# Shaping a minibinder for a LysR-family regulator

Our starting design is a 63-residue minibinder that lays two helices against a bacterial DNA-binding transcriptional regulator of the LysR family.

Target sequence: MRRSPSMSNRDRMSVTDDHPECITMSLPDLEIDALRAFVTVAEAGGFTAAAERLGRTQSAVSVKIRKLEDMLGRRVFERTSRSLALTHDGELLMGYARRLLDLNDETVRRFTEPAAEGELRLGVAEYFLSDHLPHVLRRFAKLHPRLHIDVRVGLCNDLVSALDTGELDLVISRRDAGDSRGRAIWTEPMRWIAAPGLEIPADGPLPFCALPAPCVFRNRGLAALGETGRSWRVVYTSASVMGVQAAVRAGLGVAVLSESSVPEGVRRLGVEDGLPELGNVEMAIFGETPRNRRLAEPLVGFIVESLAAMRPARPPLALAG

Starting binder: MSKEEEVRYRLQQFFEADQVYLQALRRFSENPSEETFEEYRRAFRARAQAYEAFVEAQRRAEQ

The two are predicted to dock like this:
């Protein structure tokens, strides 16, 4: 890297460079509307569709993207005659752009939306049961001090029944990808998992660890095995995800869980191990109405941000505490 | 107790704590109150501790 000859007497400290901790660092400010244009183009799959969603001309969106690229010195999109795709740098920028936009929007909402008040009867599937859920709800309650949240935990069918009878206002649970009821708030792949030393029998039944029926993981796993003619035997059942995780880690059998529920100390299996593909599972919210939208949207946003904050690449600015 | 015996012991302790947790979860779900929530929280933490002990026993047995 070449250094300016004059910097150093401040810089050459090496005739060299500005100190990184200097408040006047040479870094430009990213513009939020440019980041939003970038994310919208990527999500819409094209400049014309993004322009419609943003209420702007296609040329205005293109100009914002070009200026963003010029400022960063990198191209974030590449275009072929048939498609638009993110470059490697575009993929990297996407993660940062989403976090910056989320923080911008949270900031604005904090100053412009009235605090929620009243009661919220929330059903959550056991999948959300971790030390994190009480923490997430406590943080949300601090932002809404007049809101009382009653939490009911149970199986998806029981929670949906309670929603339908009016015992619950909202439910957060898993559903099959593409189901029409509810709104997807998080999508992730399902994984076959096993202990590292468990040998997968070539013949004879696959030992399977499962949650009780009905369960998306159980149903998808067994259906996929049935479609390929693979026999199976349920060797362990637990109503808790951690119970299934422990059974798998102990070598009792294989299981199907979502990617985020795969524990340390196990291995993921695939077609190379003779196991079929599983597809995705969705975390969804049920029971949204125009009347409860004020409570549902900020709660969902808070949950999604908290789940994203558990990713290893999350920046140190996870400030929503 | 051998390393393998310790692993089996800790796994059994975890399964027992998981059953207590599931019962506390059911009681909280059927009758939400501060008392049932605190029972749920205690059972959740005890289960987490039992799981950690099982994982630690596995690590020692692999060494």
């Amino acid at each position: 890297m070449r250094r300016s000859p004059s910097m150093s007497n401040r810089d050459r400290m090496s005739v060299t460079d500005d100190h990184p901790e200097c408040i006047t660092m040479s870094l430009p400010d990213l513009e939020i509307d440019a980041l939003r244009a970038f994310v919208t183009v990527a999500e819409a799959g094209g400049f014309t569709a993004a322009a419609e969603r943003l209420g702007r001309t296609q040329s205005a969106v293109s100009v914002k993207i070009r200026k963003l690229e010029d400022m960063l010195g990198r191209r974030v999109f590449e275009r072929t005659s048939r498609s638009l795709a993110l470059t490697h740098d575009g993929e990297l920028l996407m993660g940062y752009a989403r976090r910056l936009l989320d923080l911008n929007d949270e900031t604005v909402r904090r100053f412009t939306e009235p605090a929620a008040e009243g009661e919220l009867r929330l059903g959550v599937a056991e999948y959300f049961l971790s030390d994190h859920l009480p923490h997430v709800l406590r943080r949300f309650a601090k932002l809404h001090p007049r809101l009382h949240i009653d939490v009911r935990v149970g199986l998806c069918n029981d929670l949906v029944s309670a929603l339908d009878t009016g015992e619950l206002d909202l439910v957060i649970s898993r559903r099959d990808a593409g189901d029409s009821r509810g709104r997807a708030i998080w999508t992730e792949p399902m994984r076959w998992i096993a202990a590292p030393g468990l040998e997968i029998p070539a013949d004879g039944p696959l030992p399977f660890c499962a949650l009780p029926a009905p369960c998306v993981f159980r149903n998808r796993g067994l259906a996929a095995l049935g479609e390929t003619g693979r026999s199976w035997r349920v060797v362990y059942t637990s109503a808790s995800v951690m119970g299934v995780q422990a059974a798998v880690r102990a070598g009792l059998g294989v299981a199907v869980l979502s990617e985020s529920s795969v524990p340390e100390g196990v291995r993921r299996l695939g077609v190379e191990d003779g196991l079929p593909e599983l597809g995705n599972v969705e975390m969804a919210i049920f029971g949204e109405t125009p009347r409860n939208r004020r409570l549902a949207e900020p709660l969902v946003g808070f949950i999604v941000e908290s789940l994203a904050a558990m990713r290893p690449a999350r920046p140190p600015l996870a400030l929503a505490g | 107790m051998s390393k393998e015996e310790e692993v089996r012991y800790r796994l059994q302790q975890f399964f027992e704590a998981d059953q207590v947790y599931l019962q506390a979860l059911r009681r909280f779900s059927e009758n939400p109150s501060e008392e049932t929530f605190e029972e749920y929280r205690r059972a959740f933490r005890a289960r987490a501790q039992a799981y950690e002990a099982f994982v630690e026993a596995q690590r020692r047995a692999e060494q």

The binder's F14, Y51 and F54 cover a helical stretch of the target from M242 to A250. Its D18 and Y21 supply hydrogen bonds, while its L25 and F28 reach the target strand carrying V151 and V153. Every structure and binding verdict here comes from computation, with nothing measured.

Each step makes replacements in the parent, the best design so far. Replaced residues always belong to the binder, and the residues they touch belong to the target.

## 1. Positions 22, 28 and 54

Problem: L22 touches A239 and S240, F28 touches V151, and F54 covers A246, R249 and A250. Do L to E at position 22, F to Y at 28 and F to R at 54 tighten or loosen the modelled complex?

Solution: They loosen it greatly, leaving no reliable pose. Putting charges on largely nonpolar patches is a plausible cause.

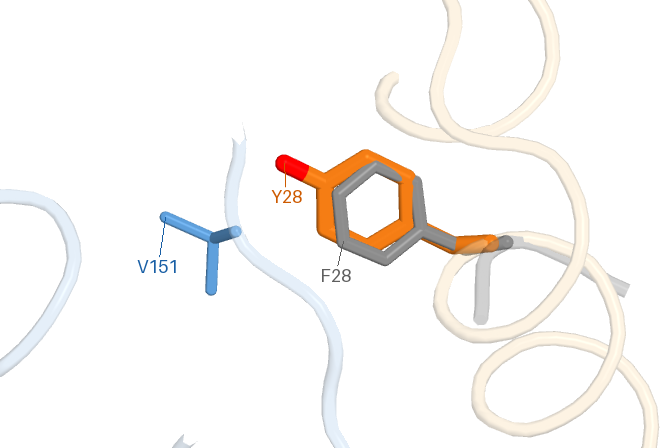
F to Y at 28 near target V151, overlaid on the parent's pose, with the old side chain gray, the new orange and the target blue. Each close-up shows one of several predicted models, with close polar atoms joined by dashes; the text counts only contacts that most of the models share.

## 2. Positions 18, 47 and 48

Problem: D18 hydrogen-bonds to S238 and S240, R47 bonds to S240 and touches M242, and A48 has no steady partner. Would D to N at position 18, R to L at 47 and A to K at 48 leave binding unaffected?

Solution: No, predicted binding rises, and this becomes the parent. N18 keeps the serine bonds, L47 rests on M242, and K48 touches M242 while forming a salt bridge with D131. Binder Y21, F44 and Y51 also gain contacts. The charge pair and a more nonpolar surround for target M242 may both help.

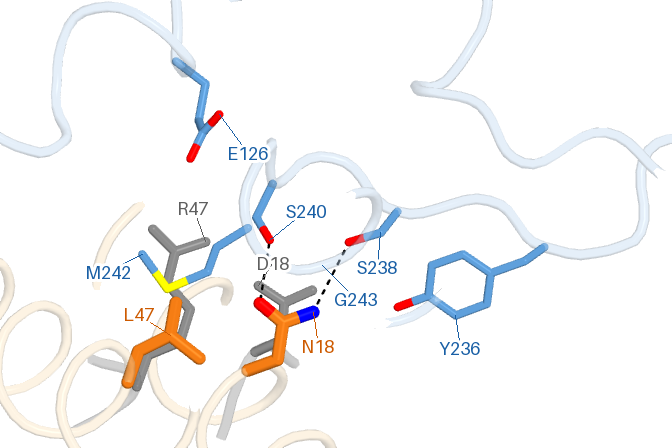
D to N at 18 and R to L at 47, with target S238, S240 and M242.

## 3. Positions 48 and 54

Problem: K48 meets D131 and M242, while F54 covers A246, R249 and A250. Sort K to Q at position 48 plus F to L at 54: stronger binder, weaker binder or no change?

Solution: A much weaker predicted binder, with no dependable placement. Glutamine cannot form a salt bridge and leucine covers less surface, so either could contribute.

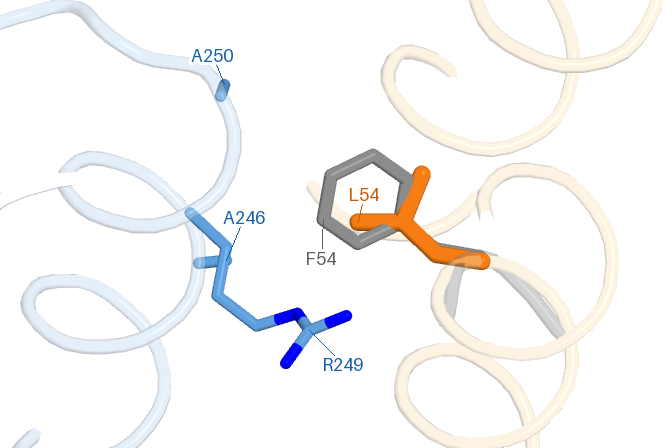
F to L at 54, overlaid on the parent's pose beside target A246, R249 and A250.

## 4. Positions 25 and 55

Problem: L25 lies against E126 and V153, and V55 against R249. In the model, do L to Q at position 25 and V to M at 55 tighten or loosen the complex?

Solution: They loosen it sharply, and the pose becomes uncertain. Burying a polar amide may be costly, though the longer methionine could also interfere.

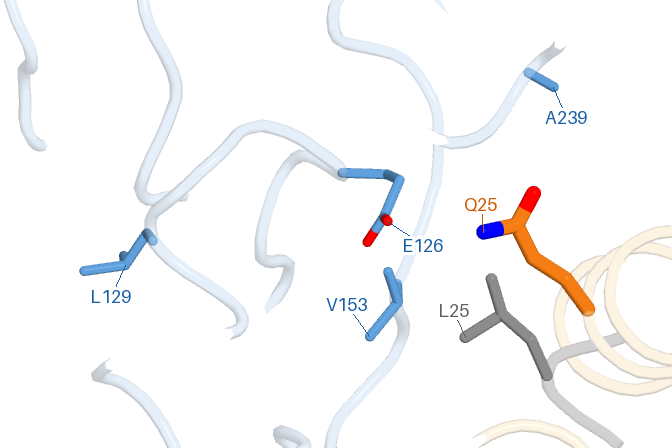
L to Q at 25 among target E126, L129, V153 and A239.

## 5. Positions 11, 22, 44 and 51

Problem: L11 touches A250; L22 touches A239 and S240; F44 meets S130, D131 and M242; Y51 spans M242, Q245, A246 and R249. Is binding unaffected by L to F at position 11, L to M at 22, F to H at 44 and Y to L at 51?

Solution: No, predicted binding drops steeply, with no convincing pose. Losing large rings around target M242 is one possible reason.

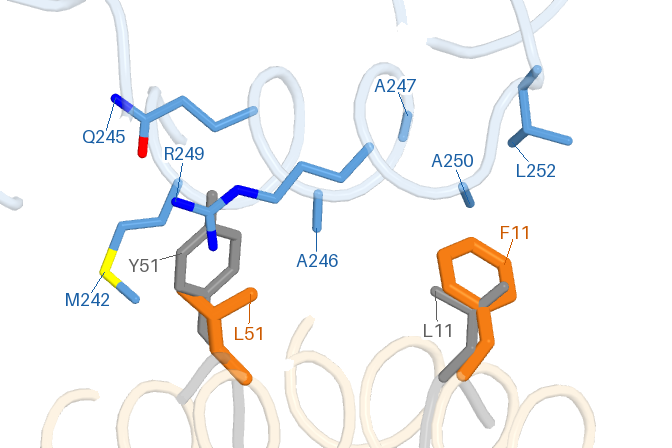
Y to L at 51 and L to F at 11, with target M242, A246 and A250.

## 6. Positions 14, 28, 32 and 51

Problem: F14 covers M242, G243 and A246, and Y51 shares that helix. F28 touches V151 and V153, while P32 grazes D150 and V151. Is the binder stronger, weaker or unchanged with F to W at position 14, F to Y at 28, P to S at 32 and Y to L at 51?

Solution: Far weaker in the prediction, which cannot place it reliably. Tryptophan may crowd the target helix, but its effect is not isolated.

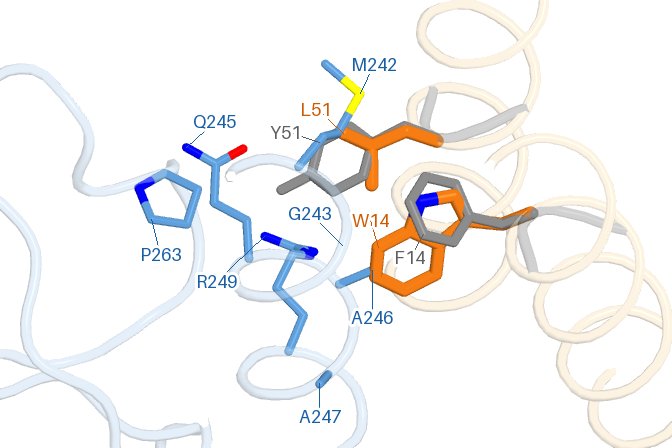
F to W at 14 and Y to L at 51, overlaid on the parent's pose near target M242, G243 and A246.

## 7. Positions 11 and 47

Problem: L11 rests on A250 and L47 on M242. Do L to F at position 11 and L to R at 47 tighten or loosen the computed complex?

Solution: They loosen it severely, and no trustworthy pose emerges. The starting design docks with R47, so suspicion leans toward the extra bulk at 11.

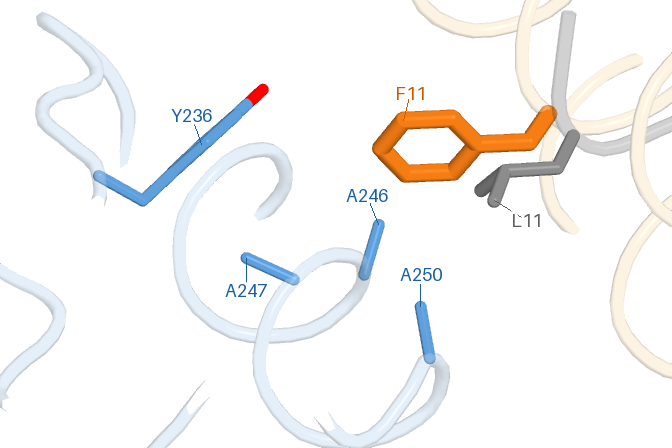
L to F at 11 beside target Y236, A247 and A250.

## 8. Positions 29, 32, 44 and 51

Problem: S29 hydrogen-bonds to the V153 backbone, P32 brushes D150 and V151, and F44 and Y51 both contact M242. Would S to D at position 29, P to L at 32, F to I at 44 and Y to N at 51 leave binding unaffected?

Solution: No, predicted binding falls a long way, without a settled pose. As in step 5, lost aromatic packing may contribute.

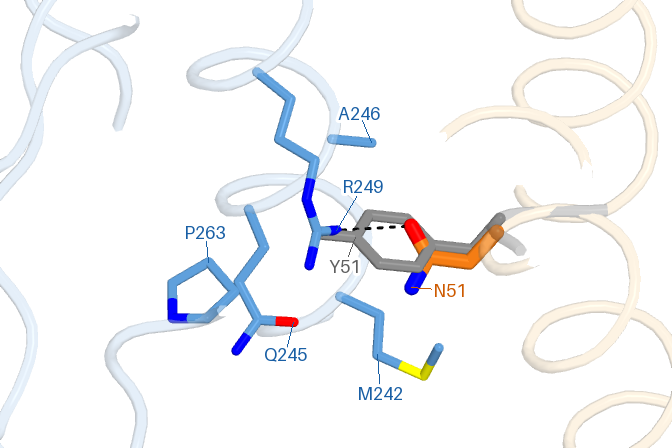
Y to N at 51 near target M242, Q245, A246 and R249.

## 9. Positions 37, 54 and 55

Problem: F37 touches P134, F54 covers A246, R249 and A250, and V55 touches R249. Where do F to T at position 37, F to D at 54 and V to T at 55 belong: stronger, weaker or no change?

Solution: Much weaker, by prediction, with the placement unresolved. Aspartate might seem suited to target R249, but it probably cannot replace a ring lying over alanines.

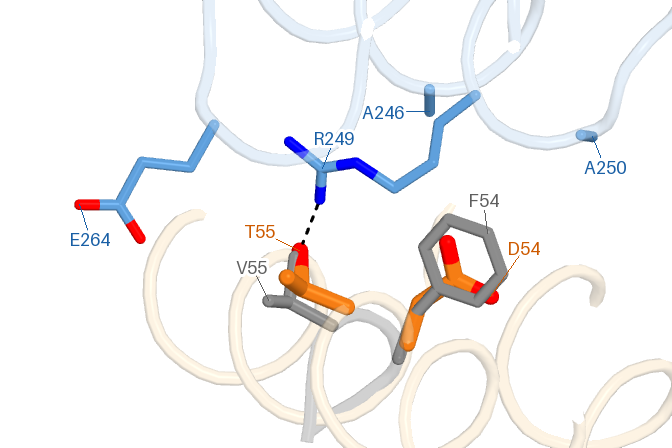
F to D at 54 and V to T at 55, with target A246, R249 and A250.

## 10. Positions 40, 41, 48 and 54

Problem: Y40 touches L129 and bonds to its backbone, and R41 meets P134 near the like-charged R138. K48 pairs with D131, and F54 covers the A250 patch. Do Y to S at position 40, R to Y at 41, K to I at 48 and F to R at 54 tighten or loosen the modelled complex?

Solution: They loosen it greatly, yielding no credible pose. Any relief near target R138 may be outweighed by lost packing, a lost salt bridge and repulsion from target R249.

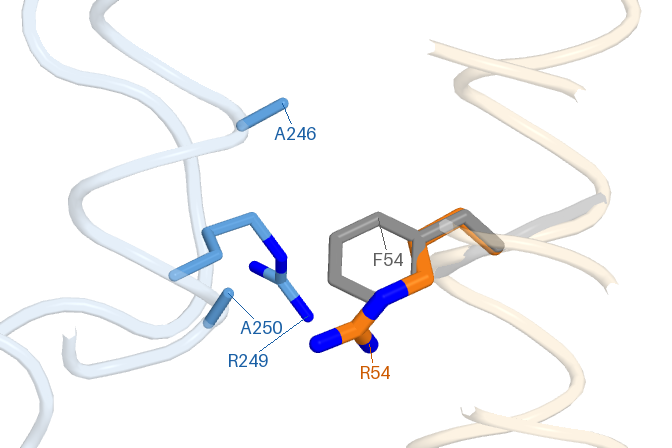
F to R at 54, overlaid on the parent's pose beside target A246, R249 and A250.

## 11. Positions 32 and 59

Problem: P32 skims D150 and V151, and R59 forms a salt bridge with E264. Is it true that P to A at position 32 and R to K at 59 would leave binding unaffected?

Solution: Yes, predicted binding is essentially unaffected, and the parent stays. A32 grazes V151 and K59 has no lasting partner, suggesting that this salt bridge adds little.

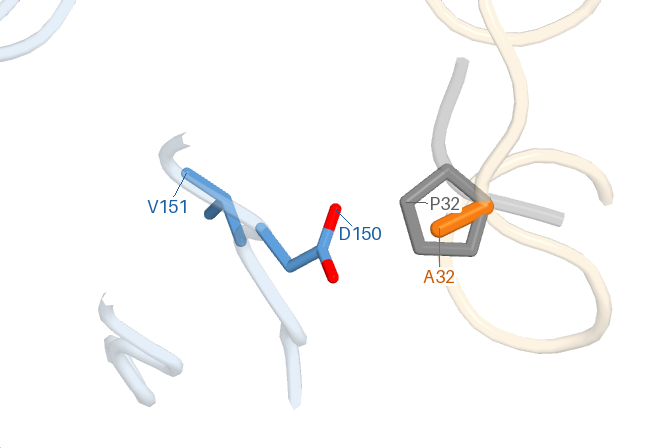
P to A at 32 beside target D150 and V151.

## 12. Positions 18, 28, 40 and 51

Problem: N18 bonds to S238 and S240, F28 touches V151 and V153, Y40 holds L129, and Y51 lies along the M242 helix. Sort N to T at position 18, F to Y at 28, Y to M at 40 and Y to W at 51: stronger, weaker or no change?

Solution: A far weaker predicted binder, lacking a reliable pose. Threonine may fall short of the serines, or tryptophan may be too large.

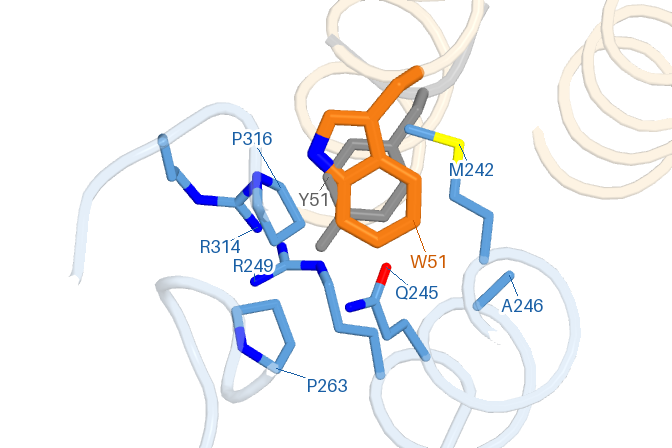
Y to W at 51 near target M242, Q245, A246 and R249.

## 13. Positions 22, 40, 47 and 59

Problem: L22 touches A239 and S240, Y40 holds L129, L47 touches M242, and R59 pairs with E264. Do L to F at position 22, Y to F at 40, L to E at 47 and R to Y at 59 tighten or loosen the modelled complex?

Solution: They loosen it substantially. F22 retains A239, F40 shifts to V153, Y59 has no steady partner, and binder L25 and F28 lose contacts. E47 touches M242 and bonds to S240 but sits near target E126, where repulsion is a likely cost.

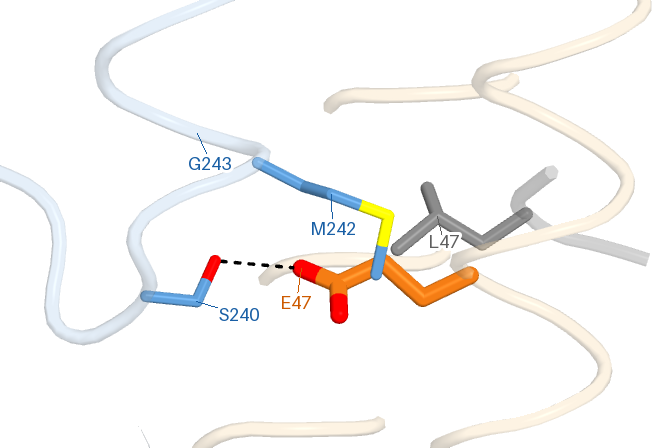
L to E at 47 with target S240, M242 and G243.

## 14. Positions 37, 40 and 47

Problem: F37 touches P134, Y40 holds L129, and L47 touches M242. Is binding unaffected by F to K at position 37, Y to H at 40 and L to R at 47?

Solution: No, predicted binding drops heavily. K37 forms a salt bridge with D150 and R47 meets S240 and M242, but H40 only brushes V153. Binder Y21, L25 and F28 all lose packing, which may outweigh the polar gains.

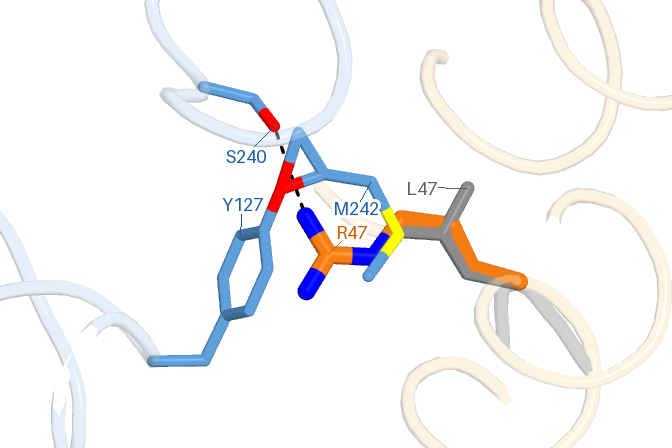
L to R at 47 near target Y127, S240 and M242, with the parent overlaid on the new pose.

## 15. Positions 22 and 37

Problem: L22 touches A239 and S240, and F37 touches P134. Do L to V at position 22 and F to K at 37 give a stronger binder, a weaker one or no change?

Solution: A stronger predicted binder, which becomes the parent. V22 keeps A239 and K37 pairs with D150. Binder N18 gains a bond to target Y236, and binder F28 and P32 settle on target R152, while F28 and S29 give up their earlier strand contacts. The salt bridge may help, though step 14 shows it is no guarantee.

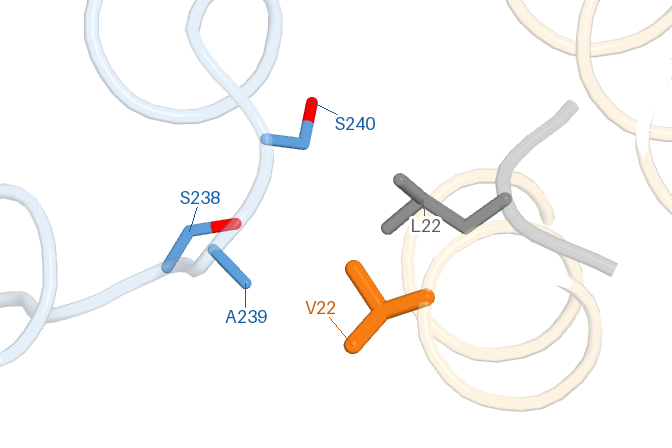
L to V at 22 beside target S238, A239 and S240.

## 16. Positions 30, 31, 32 and 51

Problem: E30 and N31 have no steady partners, P32 touches R152, and Y51 spans M242, Q245, A246 and R249. Do E to R at position 30, N to E at 31, P to G at 32 and Y to F at 51 tighten or loosen the modelled complex?

Solution: They tighten it, and all are kept. R30, E31 and G32 only graze R152, with R30 also brushing D158. F51 keeps the tyrosine's contacts except R249. Binder L25 gains target A239, F28 regains V153 and S29 makes a backbone hydrogen bond to R152, while K48 leaves M242. A more flexible turn may help the first helix settle, though no replacement is tested alone.

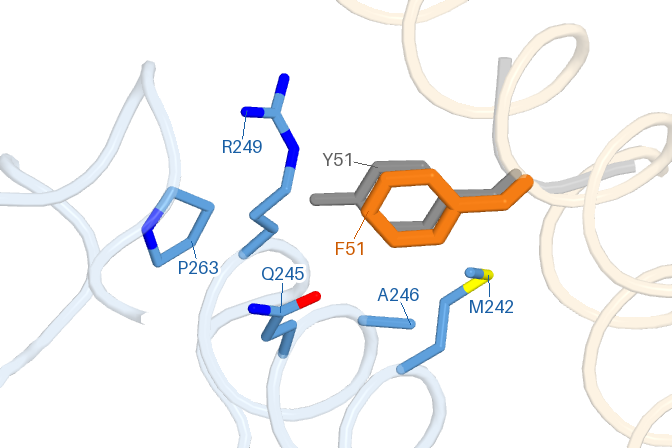
Y to F at 51 near target M242, Q245, A246 and R249.

## What this target wants

The best design comes from step 16 and also carries the replacements from steps 2 and 15. Its predicted binding is far better than the start's, with a confidently modelled interface.

Final binder: MSKEEEVRYRLQQFFEANQVYVQALRRFSREGSEETKEEYRRAFRALKQAFEAFVEAQRRAEQ

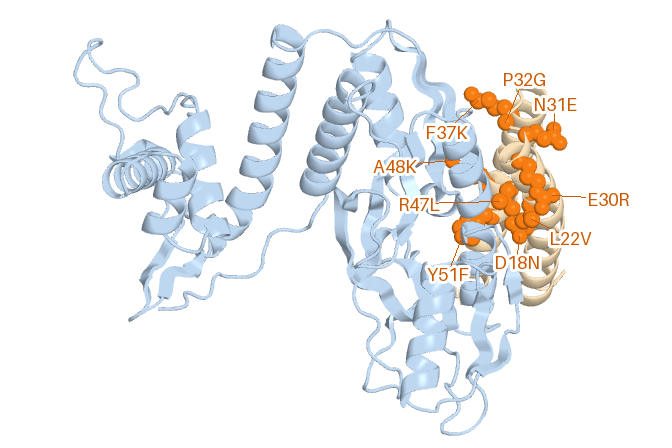
The final complex, with the target pale blue, the binder pale orange and side chains that differ from the start as orange spheres.

The predictions favor nonpolar cover over the target's M242 to A250 stretch: phenylalanines at binder positions 14, 44, 51 and 54, and leucines at 11 and 47. Nearby they favor hydrogen bonds, from binder N18 to target Y236, S238 and S240, and from binder Y21 to target E126, with a compact valine at 22.

Along the target strand, they favor hydrophobic residues at binder positions 25 and 28, tyrosine at 40, a small hydrogen-bonding serine at 29, and lysine at 37 facing target D150.

Because replacements come in groups, the warnings are inferences. The predictions argue against extra bulk at binder positions 11 and 14, a polar residue at 25, tyrosine at 28, charge at 47, and giving up the six-membered rings at 44, 51 or 54.